# Nanobody swaps against a bacterial HNH domain-containing protein

The target is a bacterial HNH domain-containing protein, possibly a single domain of it. Its modelled binding site combines an exposed loop with helices rich in acidic residues.

Target sequence: MRIKVDKADQMFSWYVRKRDDHCMRCLSPVGYNLKGQPNTHENSHYFGRRKENTRYDPENCDTLCTACHVTWGSEDREDYRDFKIKQLGEEGFKNLMIRSYLTKKKDRAASYIYAKTLYDSIPSLE

Starting nanobody (VHH): QVQLQESGGGLVQAGGSLRLSCTASGRTDDIYRSGWFRQAPGKEREFVATVSGSRGRADYADSVKGRFTISRDNAKNTVYLQMNSLKPEDTAVYYCAAAVLLPGSPGYSKLYWGQGTQVTVSS

Co-folded model of the target and the binder:
């Protein structure tokens, strides 16, 4: 079961990083390996990863390079909040917050299928 | 779509100053973040500075902190890079970038680039 949990996280991280194609804060481009898979930057969860209902929520996740992940996660959290509100709108941000407090039974096999569906639907970015 | 035009580059002696401008046109209301990058001959394009659209939160590469200041004038759709205490190592083509939120999928965005403006710092 650990392998399937890791696969869901990895697949969803690939989706987020390929979807965004750059760090959402500093705009530095995502790097890709020869298979076209993201191999730089990180998937950042606005509401933390332990909140299962939003762990694989496209609205909760953004691509950040390592330095910007630290900055938005601790040093300038207000700027991260401003970004999420502009991205989702005031109501959208409130609804994401509400979803983050709802409990959800873990189903990582379903999460993987969901993440792979999202990943496969992204147009090529060059 | 968004078009970006840089200006303000040129030749300057070490220790001097320049101010770069980047004027955006087109669908500018959806720009959520702007930045400056630079590319020296034989090197990869590197991050210089970024500024948010809402509160003007800025950040800088370590190599330019304390010398460069990014700012924006929303009424003019223009982002500035004030470059002080210039060094020969700052010689590069400087590119403006703007990130635009796209309608549809949350988090979906597109990054637009200007053509670049040359900055040359002689010693």

Numbering is sequential along each chain, not by an antibody scheme. On the target, the loop spans H22 to P29, D76, E78, D79 and D82 form an acidic patch, and F83, K86 and Q87 present a helical face. All structures and outcomes here are computed, and none was measured in a laboratory. Each design is built on and compared with the best so far, called the working design. Swaps are always in the binder.

1. S109→G alters a CDR3 serine that hydrogen-bonds to target H22. The design is predicted to bind worse. G109 forms a backbone hydrogen bond with target R19 and binder Y108 reaches the target's C-terminal tail, but binder T50, R55 and L101 lose contacts. Glycine's flexibility may let the loop settle less favorably.

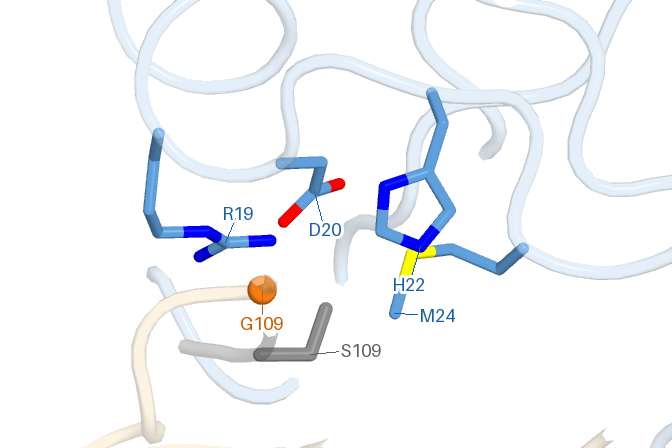
S109→G beside target R19, D20, H22 and M24, with the old side chain gray, the new residue orange and target residues blue. Here and below, any dashes link polar atoms that lie close in one sampled model; only those that persist from model to model count as bonds in the text.

2. Y32→R replaces a CDR1 ring lying against target M24, F83 and K86. Predicted affinity is far lower. The binder can no longer be placed reliably, perhaps because a positive charge suits neither this largely nonpolar surface nor its lysine.

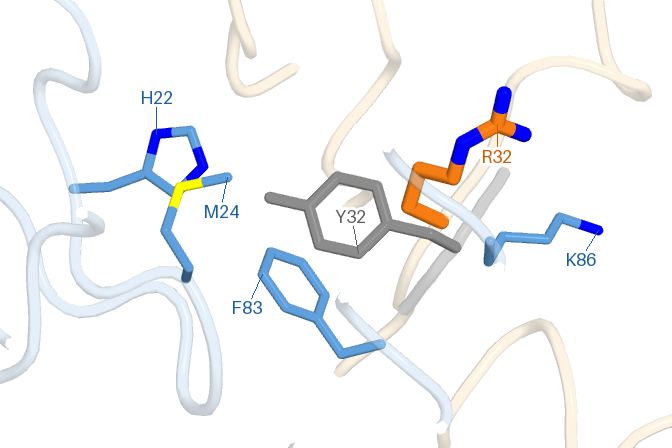
Y32→R with target H22, M24, F83 and K86.

3. D59→F changes a CDR2 aspartate salt-bridged to target R25. The predicted effect is neutral, and the swap is not kept. The ring rests on target R25 and C26, so added packing may offset the lost charge pair.

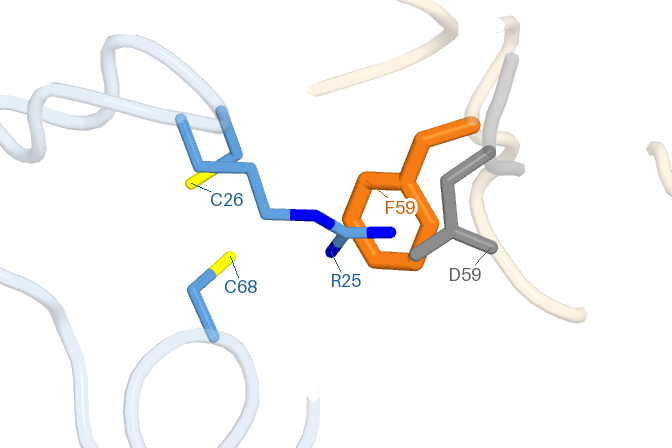
D59→F with target R25, C26 and C68.

4. R57→Q/S105→V changes a CDR2 arginine that pairs with target D76 and E78 and touches D79, plus a CDR3 serine with no lasting contact. The pair underperforms in silico. Q57 only grazes the acidic patch and V105 finds no partner. Lost salt bridges are the likelier cause, though neither swap is tested alone.

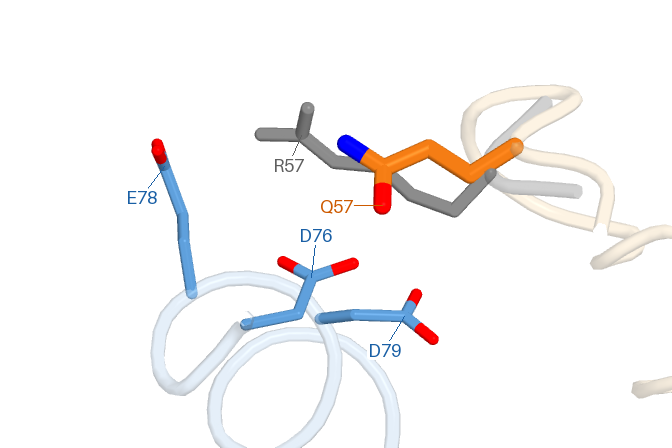
R57→Q with target D76, E78 and D79.

5. L101→F exchanges a CDR3 leucine resting on target K86 and Q87. This variant is predicted to bind better and becomes the working design. F101 keeps both contacts and also reaches target F83, suggesting that the larger aromatic side chain covers the helical face more fully.

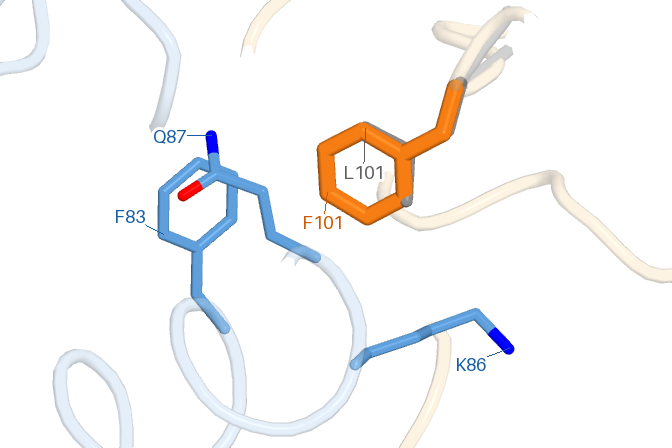
L101→F with target F83, K86 and Q87.

6. I31→E/S34→M alters CDR1 residues that only brush target K86 and L27, respectively. Predicted affinity is about the same, and neither swap is retained. Both new side chains remain marginal to the interface, which probably explains the indifference.

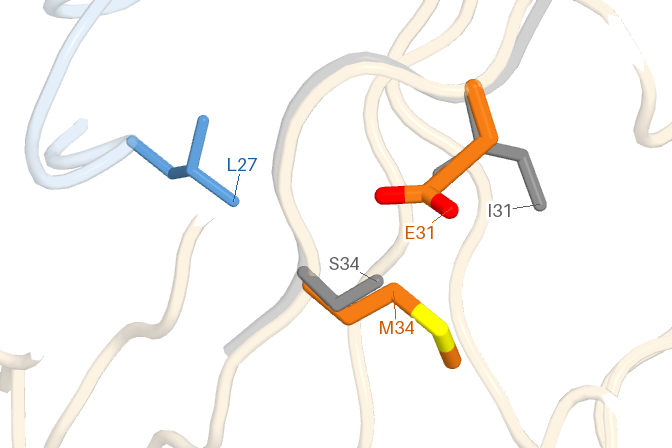
I31→E/S34→M with target L27.

7. G107→P replaces a CDR3 glycine in faint contact with target R19, D20 and Q87. The predicted effect is positive, and the swap joins F101 in the working design. P107 sits against target Q87 and binder S109 engages target H22 and M24, while binder D29 and Y32 give up some contacts. Proline may help by stiffening the loop in a suitable shape.

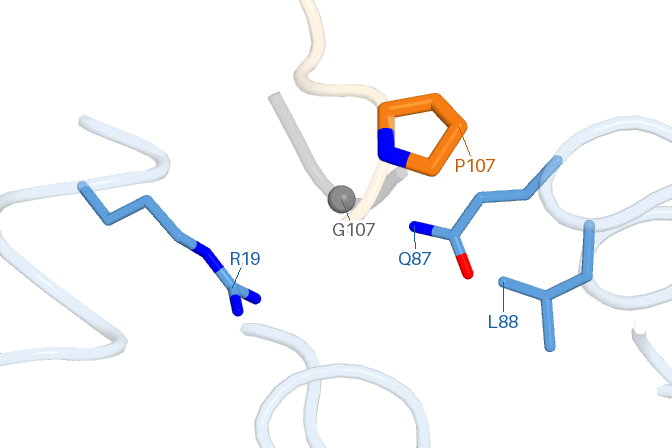
G107→P with target R19, Q87 and L88.

8. D59→S/L111→T changes the aspartate paired with target R25 and a CDR3 leucine covering target H22 and L27. The design is inferior by the score. S59 hydrogen-bonds to target R25, but T111 hardly reaches the loop, and binder T50 loses its hydrogen bond. Since design 3 tolerates losing the aspartate, reduced nonpolar packing at 111 is a plausible but unisolated cause.

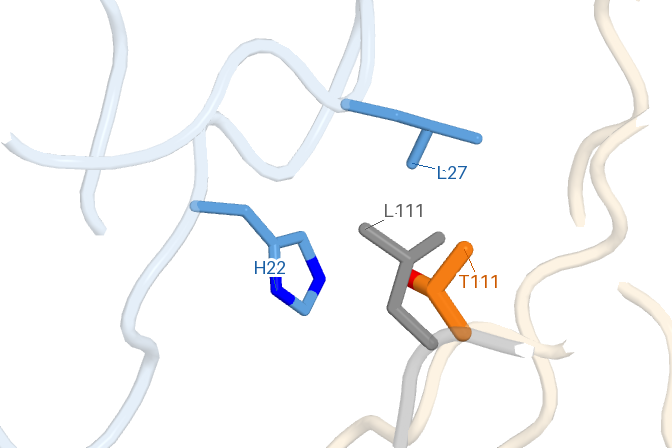
L111→T with target H22 and L27.

9. R33→E reverses the charge of a CDR1 residue that forms a salt bridge with target D79, hydrogen-bonds to the R25 backbone and lies along R25 and L27. The predicted effect is strongly negative. E33 retains only the L27 contact, and binder F37, F47 and T50 lose contacts with the target loop. Repulsion from target D79 and the missing backbone bond probably loosen the whole region.

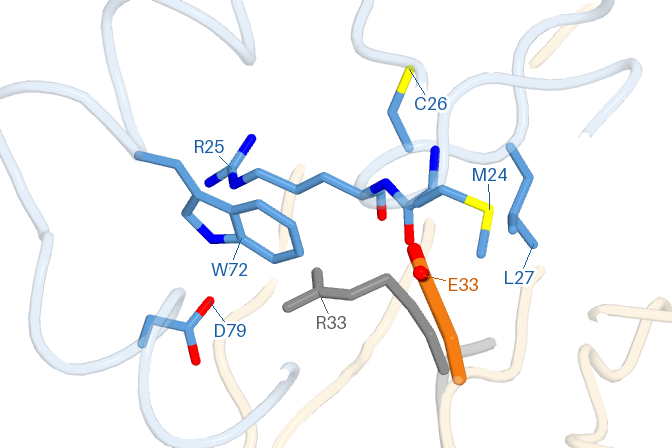
R33→E with target R25, L27, D79 and their neighbors.

10. S54→R replaces a CDR2 serine hydrogen-bonded to target D82. Predicted affinity is lower. Despite the acids nearby, R54 finds no stable partner, so the long side chain may be poorly placed to use them.

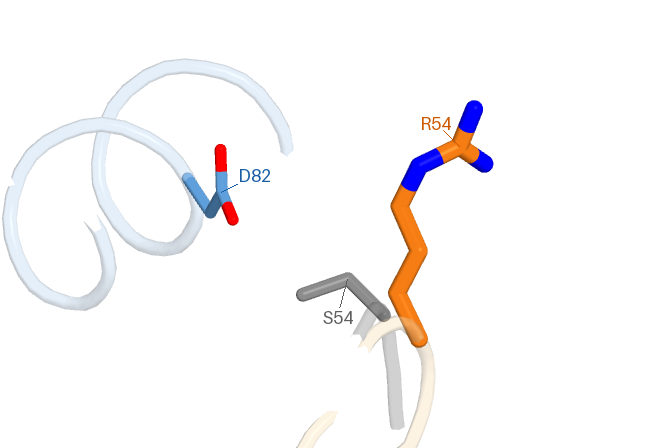
S54→R with target D82.

11. S54→R/P106→R combines the same serine swap with replacement of a CDR3 proline touching target P58 and E59. It is predicted to bind worse than the working design. R54 leans on target D82 without the serine's hydrogen bond. R106 forms a salt bridge with target E59, packs against L88 and hydrogen-bonds to its backbone. Given design 10, a penalty at 54 may outweigh these gains.

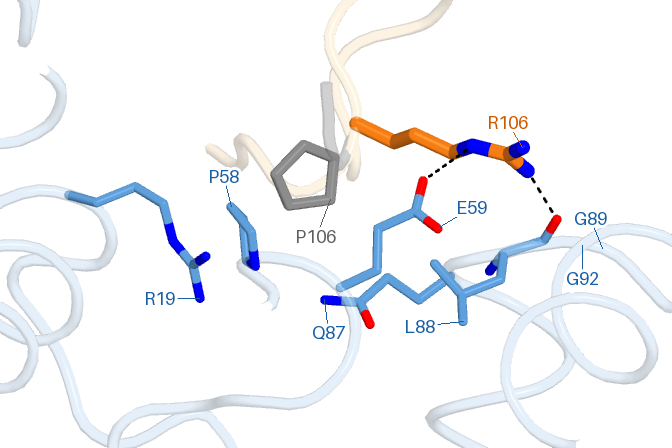
P106→R with target P58, E59, L88 and surrounding residues.

12. A99→G/P106→R changes a CDR3 alanine that contacts target L27, along with the proline beside target P58 and E59. The combination outperforms the working design in silico, and both swaps are carried forward. G99 scarcely meets target L27, while R106 again engages target E59 and L88. Binder D29 and Y32 regain contacts as S109 loses its own. The arginine's polar bonds are a plausible source of the gain, but neither swap is tested alone.

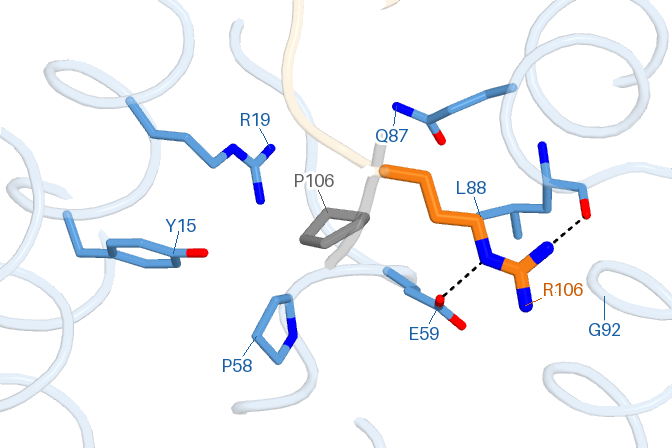
P106→R with target R19, P58, E59, Q87 and L88.

13. S54→N changes a serine that now only skims target D82. Predicted binding is essentially unchanged, so serine stays. N54 makes no persistent contact, and there is probably little to lose here in this pose.

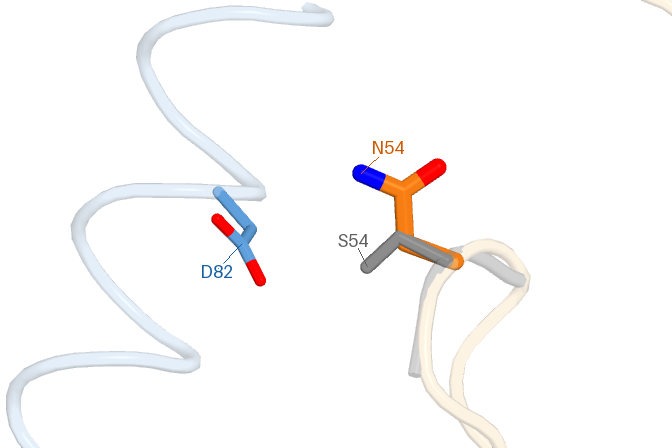
S54→N with target D82.

14. D59→E lengthens the acidic side chain paired with target R25. The design underperforms in silico. The glutamate keeps both the packing and the salt bridge, so the contacts do not explain the result.

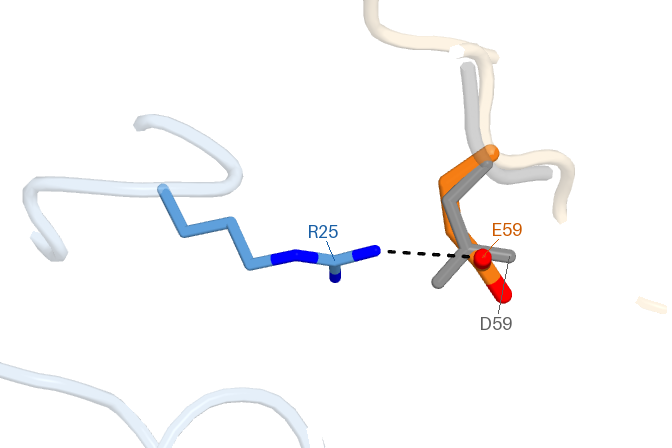
D59→E with target R25.

15. R33→I/T50→D replaces two residues hydrogen-bonded to the target R25 backbone. The arginine also pairs with target D79, and the CDR2 threonine touches target C26. The design is predicted to bind far worse. I33 contacts only target L27, D50 barely reaches the loop, and binder F37, F47 and R55 lose contacts. The resemblance to design 9 points to loss of the arginine, although the aspartate may contribute.

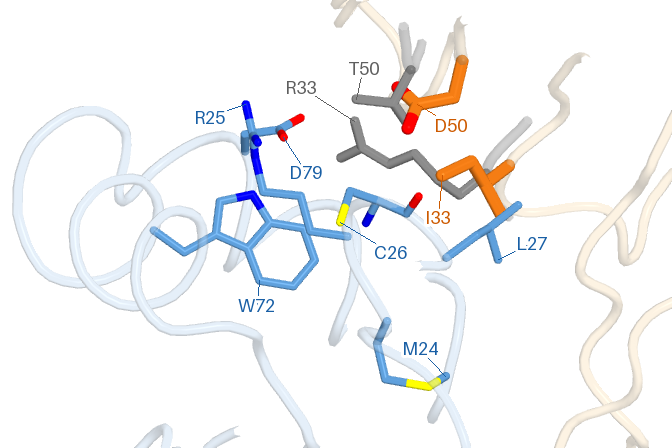
R33→I/T50→D with target R25, C26, L27 and D79.

16. R55→G removes a CDR2 side chain salt-bridged to target E78 and D82. Predicted affinity holds roughly level, and the working design stands. G55 has no steady contact, suggesting that these charge pairs add little net benefit, as is common for salt bridges exposed to water.

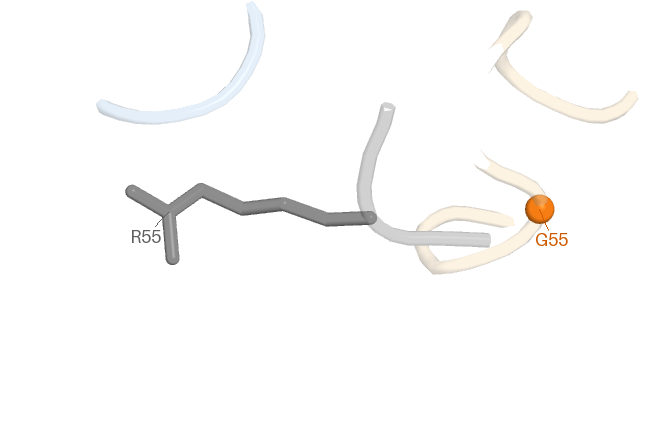
R55→G with the old binder overlaid on the new pose and no target residue close enough to draw.

The best design overall is design 12, which carries A99→G/L101→F/P106→R/G107→P, all in CDR3. It is predicted to bind far better than the starting nanobody, and its interface is modelled with confidence.

Final sequence: QVQLQESGGGLVQAGGSLRLSCTASGRTDDIYRSGWFRQAPGKEREFVATVSGSRGRADYADSVKGRFTISRDNAKNTVYLQMNSLKPEDTAVYYCAAGVFLPGSRPYSKLYWGQGTQVTVSS

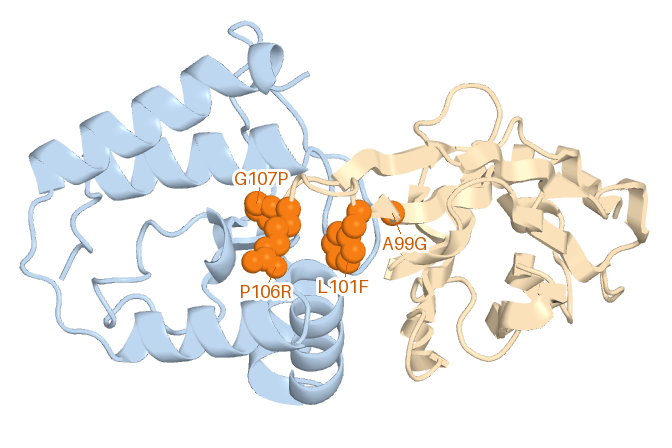
The final complex, with the target pale blue, the binder pale orange and side chains that differ from the start as orange spheres.

The predictions favor a binder that holds the target loop and the adjoining helical face together. The most sensitive binder positions appear to be 33, where arginine links the target R25 backbone to D79, and 32, where an aromatic ring covers target M24, F83 and K86. Paired swaps suggest also keeping arginine at 57 for the acidic patch and a sizeable nonpolar residue at 111 for target H22 and L27.

In CDR3, the predictions favor phenylalanine at 101 against target F83 and proline at 107 against target Q87. Arginine at 106, reaching target E59 and L88, is favored in combination with glycine at 99.

They disfavor replacing binder R33, or introducing arginine at 32 or 54, glycine at 109 or glutamate at 59. Complementary charge alone is a weak guide, since the salt bridges at binder 55 and 59 can each be lost with little predicted cost.